Editing a nanobody against a NigD-like domain

The target is the NigD-like C-terminal beta sandwich domain-containing protein from Bacteroidales: MKSSSFFYKTLITATAIISSIGLQSCLDDDDNNNYYYNRYPKALVTVKSSIDETFFLQLDDSTTLLPVNLSASPYGDKEVRALVNYEEVDKPSGIYNKAIQINWIDSILTKSIAPDLGDDNDKVYGTDPVEIVKDWVTIAEDGYLTLRFRTLWGGNRKPHFVNLLLGQDPENPYEVEFRHHAYGDIYGEKADALVAFKLDGLPDTKGKTVKLKLKWQSFNGEKSVEFDYCTRRSVNPQSSAITTVRSNFKMK

The starting nanobody, our first parent sequence, is numbered sequentially, as is the target: DVQLVESGGGLVQAGGSLRVSCAASGRTFSTYHMGWFRQAPGKEREFVAAIGSGIGGTYYADSVKGRFTISRDSAKNTVYLQMNSLKPEDTAVYYCAAAEGWIIGSGYKYFWGDYWGQGTQVTVSS

Structure prediction before any mutation:
Amino acid sequence: MKSSSFFYKTLITATAIISSIGLQSCLDDDDNNNYYYNRYPKALVTVKSSIDETFFLQLDDSTTLLPVNLSASPYGDKEVRALVNYEEVDKPSGIYNKAIQINWIDSILTKSIAPDLGDDNDKVYGTDPVEIVKDWVTIAEDGYLTLRFRTLWGGNRKPHFVNLLLGQDPENPYEVEFRHHAYGDIYGEKADALVAFKLDGLPDTKGKTVKLKLKWQSFNGEKSVEFDYCTRRSVNPQSSAITTVRSNFKMK
Amino acid sequence: DVQLVESGGGLVQAGGSLRVSCAASGRTFSTYHMGWFRQAPGKEREFVAAIGSGIGGTYYADSVKGRFTISRDSAKNTVYLQMNSLKPEDTAVYYCAAAEGWIIGSGYKYFWGDYWGQGTQVTVSS
Repeated sequence: MKSSSFFYKTLITATAIISSIGLQSCLDDDDNNNYYYNRYPKALVTVKSSIDETFFLQLDDSTTLLPVNLSASPYGDKEVRALVNYEEVDKPSGIYNKAIQINWIDSILTKSIAPDLGDDNDKVYGTDPVEIVKDWVTIAEDGYLTLRFRTLWGGNRKPHFVNLLLGQDPENPYEVEFRHHAYGDIYGEKADALVAFKLDGLPDTKGKTVKLKLKWQSFNGEKSVEFDYCTRRSVNPQSSAITTVRSNFKMK
Repeated sequence: DVQLVESGGGLVQAGGSLRVSCAASGRTFSTYHMGWFRQAPGKEREFVAAIGSGIGGTYYADSVKGRFTISRDSAKNTVYLQMNSLKPEDTAVYYCAAAEGWIIGSGYKYFWGDYWGQGTQVTVSS
């Protein structure tokens, strides 16, 4: 079987070429677009302003990031969830955990819990099927429920609306329902989108972690999932809890 | 709600340059991804360029890359499309669009469903 050794080396060369082709498609370095270098987000954050109007990013429940390459939020006084690509820099961060340089930041659709319209909920918010994608951006944190969802998309001019409603179960005040209105756009290609919902309409958990139950109409019937949830506290990053934050920050 | 008003269209000779502008109303401009689309007679509307909401990247259709530049001025709530080295095939109605939604996966397009301008005519004579 001497040809198997030659064939194996030829196959390895062909595999390396295929792997190089795949890597080349991911390494498009268009200077005007900076497309592949800066395409992927590093984190999901909340864009916040402190009392003194300082622009900062909330990375998680304990970690705050101070951008050094922006003097003001690109979103003004609006608090939003955003995807960000950034680098840590060796510069002062003051009361914040890390100083960073933002390579790009791009907001995601950020909404409040929708008003209850009673009998009109189905008409206004829809009952169209949708999938919730289990992903690192599908998370309950910092007083938001952020979702990656999947549906069929027929084109750019066809609206899809998504909303979060409070549940109707009196025994579970931490139940919410994700609603999708496709407006008849029920054919096309599968695509994913992002949305964040501010959870300030839920009862105060009073420092306790509860189970937030999310339900939705899937293409395969009604589904639900639970998240650990705690009411966001108005924690000023200038607080005196520095030791605890420093410990958690170093372990990340 | 966002209202979008395009301006700056007109007649230009091939090889020439033109800048179209899109003025957006309200503070919600800062959270919108902005884009330009165009539609020639008898053809479907096609993507031209997009710019992200924050310090966002810029994105171009292959047919205009290197010739067109999208930019935004957040203080003026305005997005621009600078079009250089114009060709007769660039003749179209140019539409401004705004989106808040992300689409992930095979498309690097924003979700363009909610807000469109009325369009501005660009005509490139040979």

All structures and outcomes here come from computation, and none from experiment.

1. This candidate puts threonine in place of the binder's Ile103, serine in place of Gly105 and aspartate in place of Trp112. Ile103 grazes target Ala191 and Asp192, Trp112 grazes Asn156 and Arg157, and Gly105 has no stable partner. Is it predicted to bind more or less tightly than the parent sequence? Much less tightly. No reliable pose emerges; making CDR3 more polar may be responsible.

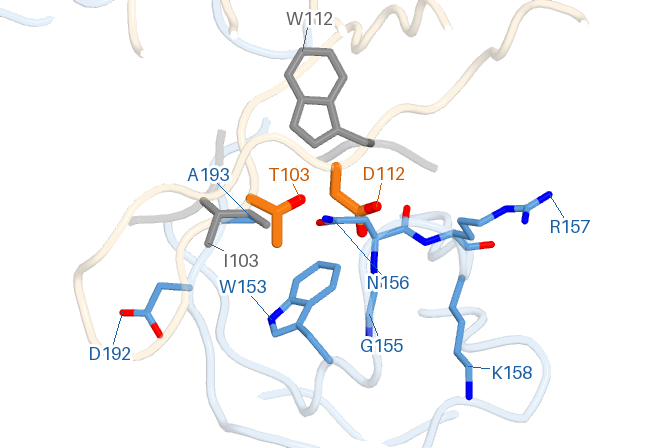
Thr103 and Asp112 are laid onto the earlier pose near target Asp192 and Arg157, with old side chains gray, new ones orange and target residues blue. Dashes in these pictures mark polar contacts in a single prediction; the text follows the consensus of the predictions, so the two can differ.

2. Lysine goes in place of binder Ser53, which hydrogen-bonds to target Tyr75, Asp106 and Ser107. Which way does predicted affinity move? Sharply downward. The complex cannot be placed confidently. Despite the nearby acid, a long cation probably cannot fit where a small hydroxyl does.

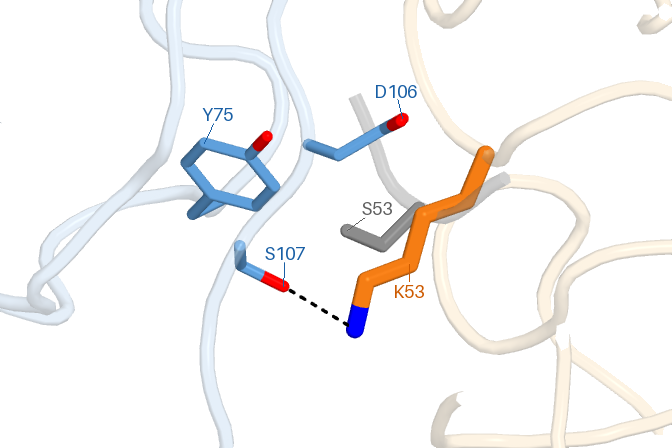
Lysine in place of Ser53, with target Tyr75, Asp106 and Ser107.

3. Next come alanine in place of that same Ser53, arginine in place of Gly54, which brushes target Pro74, Tyr75, Ile105 and Asp106, and glycine in place of the unengaged Tyr108. Is this a poorer binder in the model? Yes, far poorer. Its pose is uncertain, and either the missing hydroxyl or crowding by arginine could contribute.

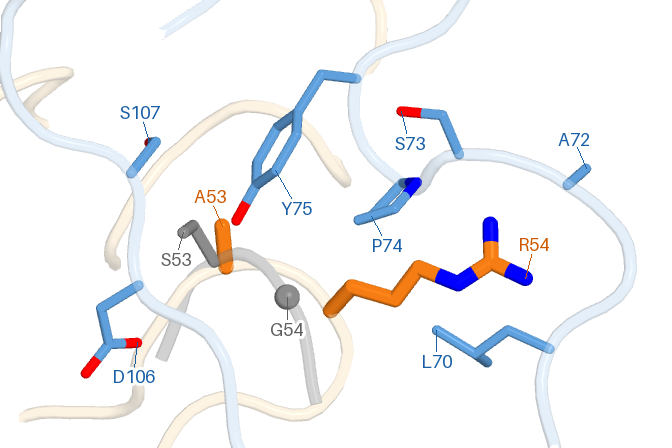
Ala53 and Arg54, with target Pro74, Tyr75 and Asp106.

4. Glutamate goes in place of binder His33, tryptophan in place of Ile104 and asparagine in place of Tyr110. His33 and Tyr110 hydrogen-bond to target Asp106; Ile104 lies against Arg148 and Leu194 and pairs backbones with Asp192. Is predicted binding gained or reduced? Greatly reduced. No dependable pose remains. Glutamate may repel Asp106, and tryptophan may be too bulky.

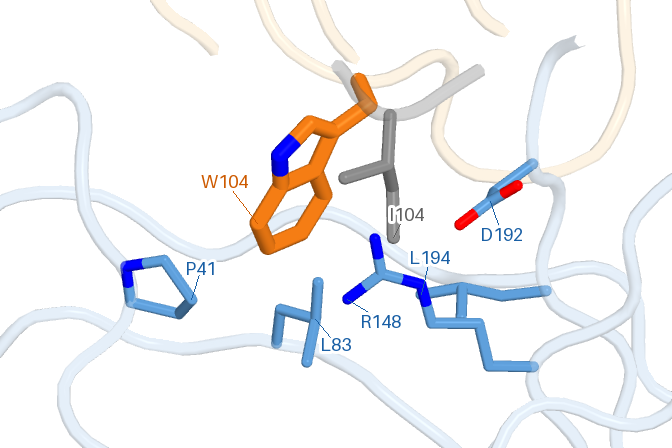
Trp104 laid onto the earlier pose, with target Arg148, Asp192 and Leu194.

5. Glutamine goes in place of binder Thr31, which touches target Lys78 and bonds through its backbone to Ser107. Does this compromise modelled recognition? Yes, it does. Glutamine adds a hydrogen bond to Lys78, but the binder shifts, losing bonds to target Asp106, Leu109 and Ser107 from His33, Glu100 and Trp102. Those losses likely outweigh the gain.

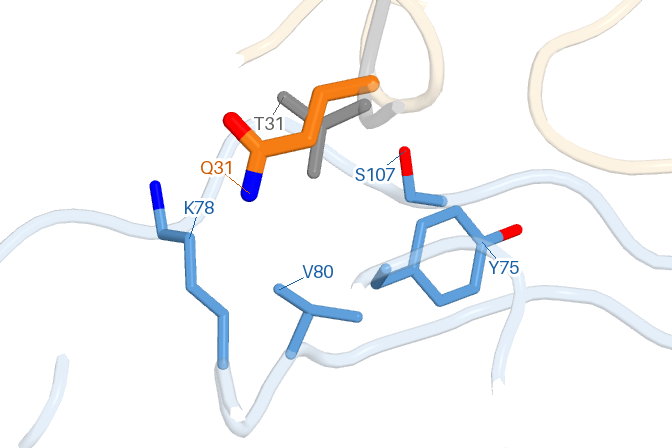
Glutamine in place of Thr31, with target Lys78 and Ser107.

6. Here threonine stands in place of the hydrogen-bonding Ser53, tyrosine in place of Glu100, which contacts target Leu109, and serine in place of the partnerless Lys109. Should we expect tighter or weaker binding? Much weaker. No convincing pose is found. Even an extra methyl may crowd position 53, though the other edits could be responsible.

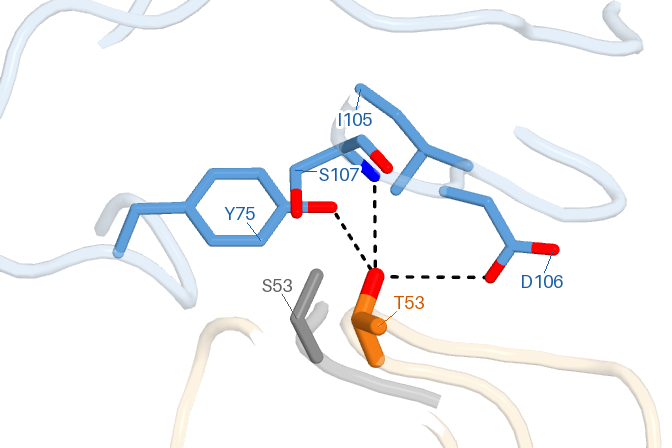
Threonine in place of Ser53, with target Tyr75, Asp106 and Ser107.

7. Tyrosine goes in place of binder Gly107, which makes no lasting contact. In which direction does computed affinity shift? Upward, and this becomes the parent sequence. Tyrosine finds no steady partner either, but the pose adjusts: binder Thr31 meets target Tyr75, Ile104 meets Ala193 and Trp112 meets Trp153, while some earlier contacts lapse. Replacing a flexible glycine may help by shaping CDR3.

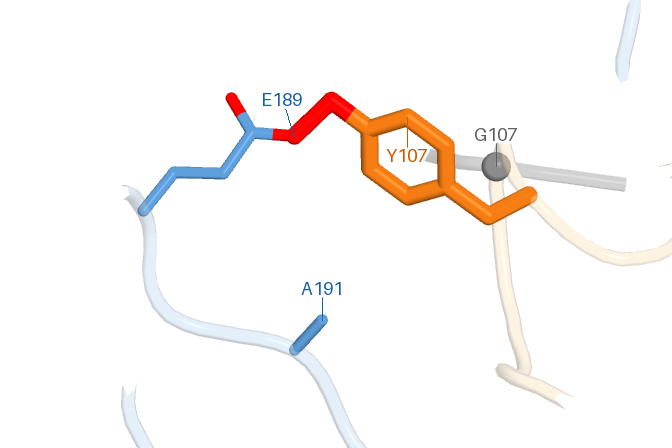
Tyrosine in place of Gly107, with target Glu189 and Ala191.

8. Tyrosine goes in place of binder Gly101, which just reaches target Leu109. Is the candidate predicted to be a poorer binder? Yes, poorer. The ring nestles among target Leu109, Phe149, Trp153, His160, Val162 and Ala193, yet the new Thr31 and Ile104 contacts disappear. Its bulk seems to displace the binder.

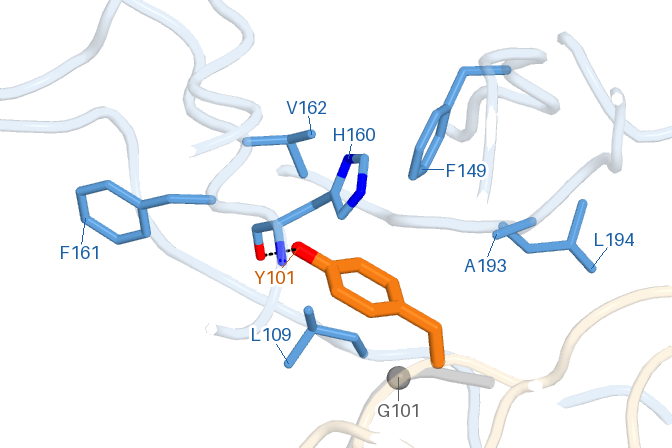
Tyrosine in place of Gly101, with target Leu109, Phe149 and His160.

9. Asparagine goes in place of both Glu100 and Ser106 of the binder, and tyrosine in place of Trp102. Glu100 rests on target Leu109, Ser106 grazes Asp29, and Trp102 touches Leu83 and bonds to Ser107's backbone. Does modelled binding grow or shrink? It shrinks. Tyr102 contacts target Leu83, Asp106 and Leu194, but binder Thr31 loses Tyr75 and Ile104 loses Ala193. No single edit can be blamed.

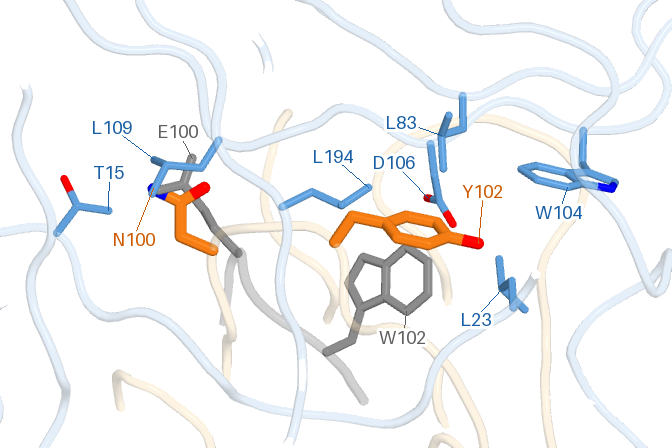
Tyr102 and Asn100, with the old binder laid onto the new pose near target Leu83, Leu109 and Leu194.

10. Phenylalanine goes in place of binder Ser30, which leans on target Tyr75. Is predicted recognition compromised? No, it is essentially unaffected, and the parent sequence stays. The ring also reaches target Gly76, while binder Ile104 leaves Ala193. This site apparently tolerates bulk without rewarding it.

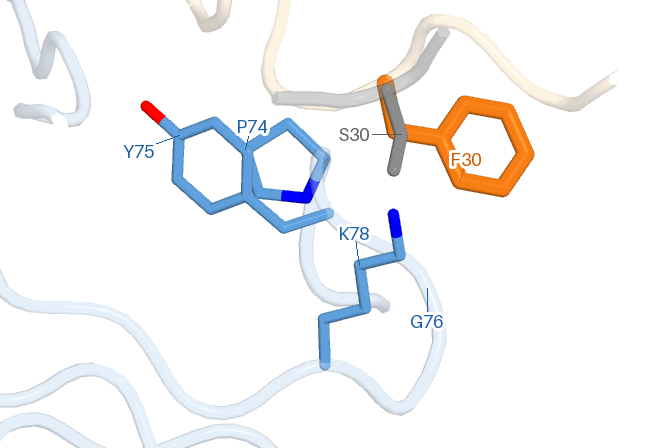
Phenylalanine in place of Ser30, with target Tyr75 and Gly76.

11. This candidate has asparagine in place of Thr31, aspartate in place of Glu100 and threonine in place of Ile103, residues that contact target Tyr75, Leu109 and Trp153 respectively. Does the model have it binding more or less tightly? Far less tightly. No trustworthy pose results. As in the first candidate, threonine may be too polar at 103, but that edit is never isolated.

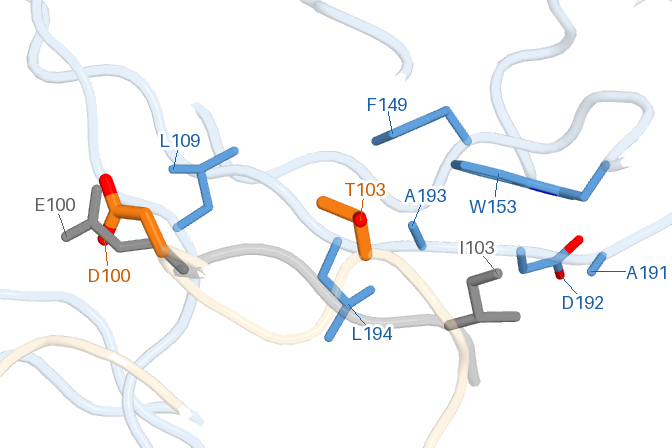
Thr103 and Asp100 laid onto the earlier pose, with target Leu109 and Trp153.

12. Proline goes in place of binder Gly57, which skims target Tyr36; phenylalanine in place of Trp112, which touches Trp153 and Gly155; and tyrosine in place of the unengaged Gly113. Where does predicted affinity go? Upward, so all three enter the parent sequence. Pro57 sits against target Trp104 and Asp106, Phe112 keeps Trp153, and Tyr113 stays free. Binder Trp102 trades its Ser107 bond for backbone pairing with target Leu194. Proline's packing and rigidity may help, though the credit cannot be divided.

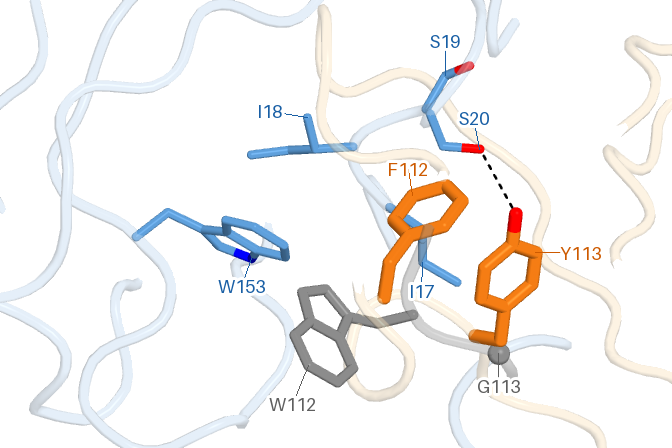
Phe112 and Tyr113, with the old binder laid onto the new pose near target Trp153.

13. Alanine goes in place of binder His33, tyrosine in place of Trp102 and isoleucine in place of Phe111. His33 bonds to target Asp106, Trp102 lies among Leu83, Asp106, Ile108 and Leu194, and Phe111 covers Trp153, Gly154 and Arg157. Is a poorer binder expected? Yes, much poorer. Ala33 touches nothing steadily, Tyr102 keeps its neighbours but pairs backbones with Ser107, and Ile111 merely grazes Asn156. Binder Lys109 also loses a salt bridge to target Glu189. Lost aromatic packing is one plausible cause.

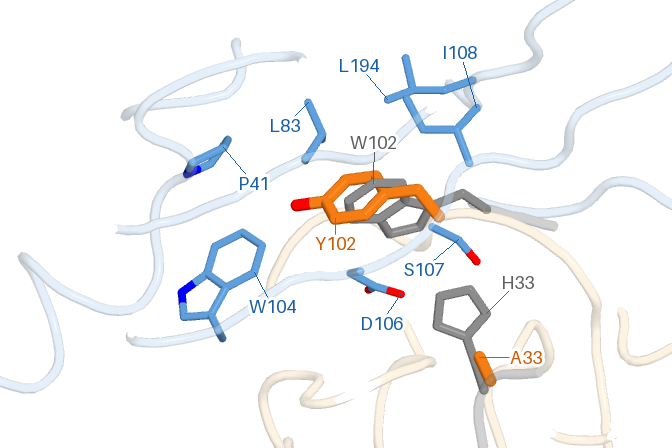
Tyr102 and Ala33, with target Leu83, Asp106 and Leu194.

14. Arginine goes in place of binder Ser53, still bonded to target Tyr75, Asp106 and Ser107; leucine in place of the free Tyr108; and tyrosine in place of Phe112, which touches target Trp153. Is computed binding gained or reduced? Heavily reduced. Arg53 bonds only through its backbone, and neither other new residue holds a contact. Losing serine's hydroxyl again looks costly.

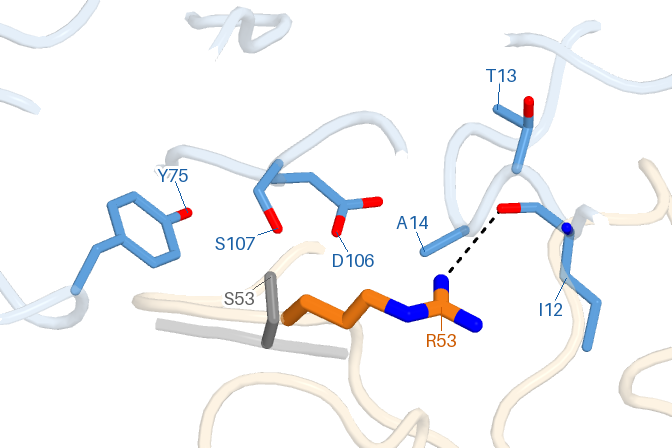
Arginine in place of Ser53, with target Tyr75, Asp106 and Ser107.

15. Leucine goes in place of binder Gly105 and Tyr107, and phenylalanine in place of Tyr115; none steadily touches the target. Does recognition suffer in the prediction? Yes, it suffers. The replacements make no stable contacts either, so contacts offer no explanation.

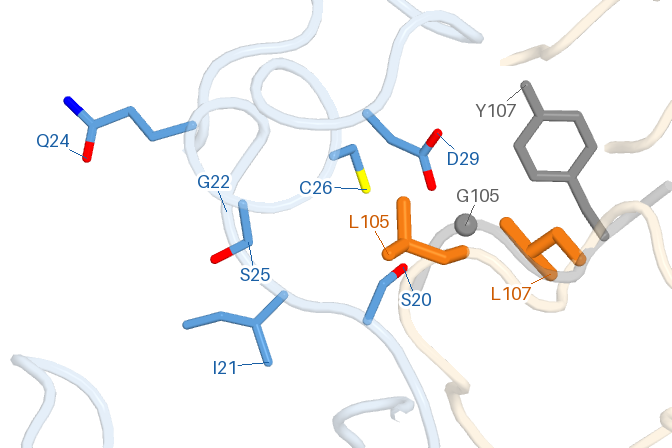
Leu105 and Leu107, with target Ile21, Gln24 and Asp29.

16. Alanine in place of His33 and tyrosine in place of Trp102 return, now with glycine in place of binder Ser106, which touches target Trp153. Is predicted binding tighter or weaker? Tighter, giving a new parent sequence. Ala33 and Gly106 lack steady contacts, while Tyr102 preserves tryptophan's packing and Leu194 pairing. Binder Tyr107 now bonds to target Asp106, as His33 did, and Phe111 reaches Glu189. Comparison with candidate 13 suggests that keeping Phe111, adding Gly106, or both make the difference.

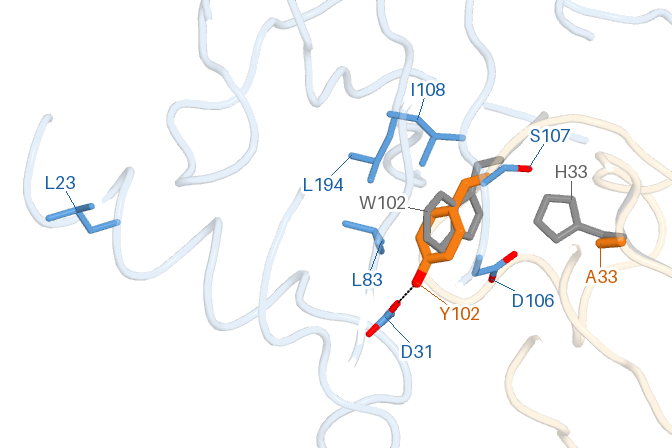
Tyr102 and Ala33, with target Leu83, Asp106 and Leu194.

17. Histidine goes in place of binder Gly52, which lightly touches target Asp106. Which way is affinity expected to move? Steeply downward. Histidine hydrogen-bonds to Asp106, but binder Ser53 loses target Tyr75, Pro57 loses Asp106, and Tyr102 switches its backbone pairing from Leu194 to Ser107. There is probably too little room for the ring.

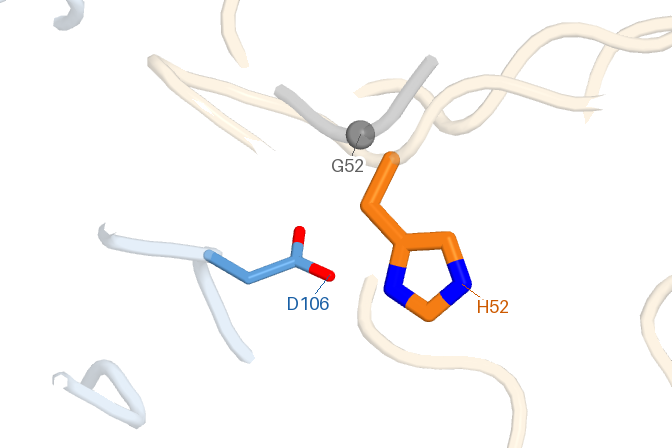
Histidine in place of Gly52, with target Asp106.

The best design is candidate 16, predicted to bind far better than the start, with a confidently modelled interface. It carries Ala33, Pro57, Tyr102, Gly106, Tyr107, Phe112 and Tyr113: DVQLVESGGGLVQAGGSLRVSCAASGRTFSTYAMGWFRQAPGKEREFVAAIGSGIGPTYYADSVKGRFTISRDSAKNTVYLQMNSLKPEDTAVYYCAAAEGYIIGGYYKYFFYDYWGQGTQVTVSS

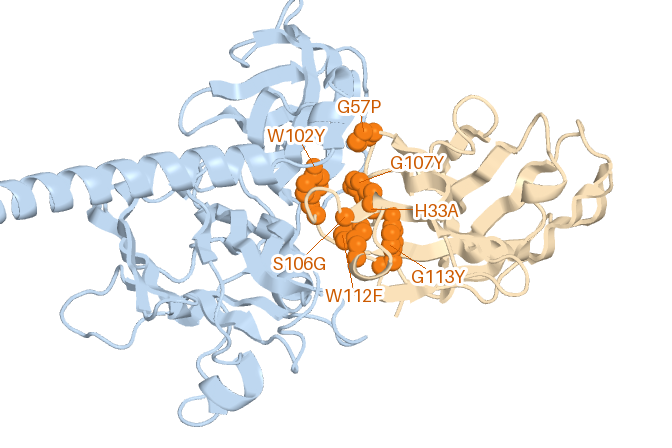
The final complex, with the target pale blue, the binder pale orange and side chains that differ from the start as orange spheres.

The predictions favor a close fit around target Tyr75, Asp106 and Ser107, with glycine at binder position 52, a small hydroxyl at 53 and Pro57 alongside. In CDR3, they favor an aromatic at 102 against target Leu83, Ile108 and Leu194, tyrosine at 107, isoleucines at 103 and 104 along the Asp192 strand, Phe111 on target Trp153, and Lys109 opposite Glu189. Several of these preferences rest only on combined edits. They disfavor replacing Ser53, adding bulk at 52 or 101, and glutamine at 31, where a new contact comes at the expense of the surrounding fit.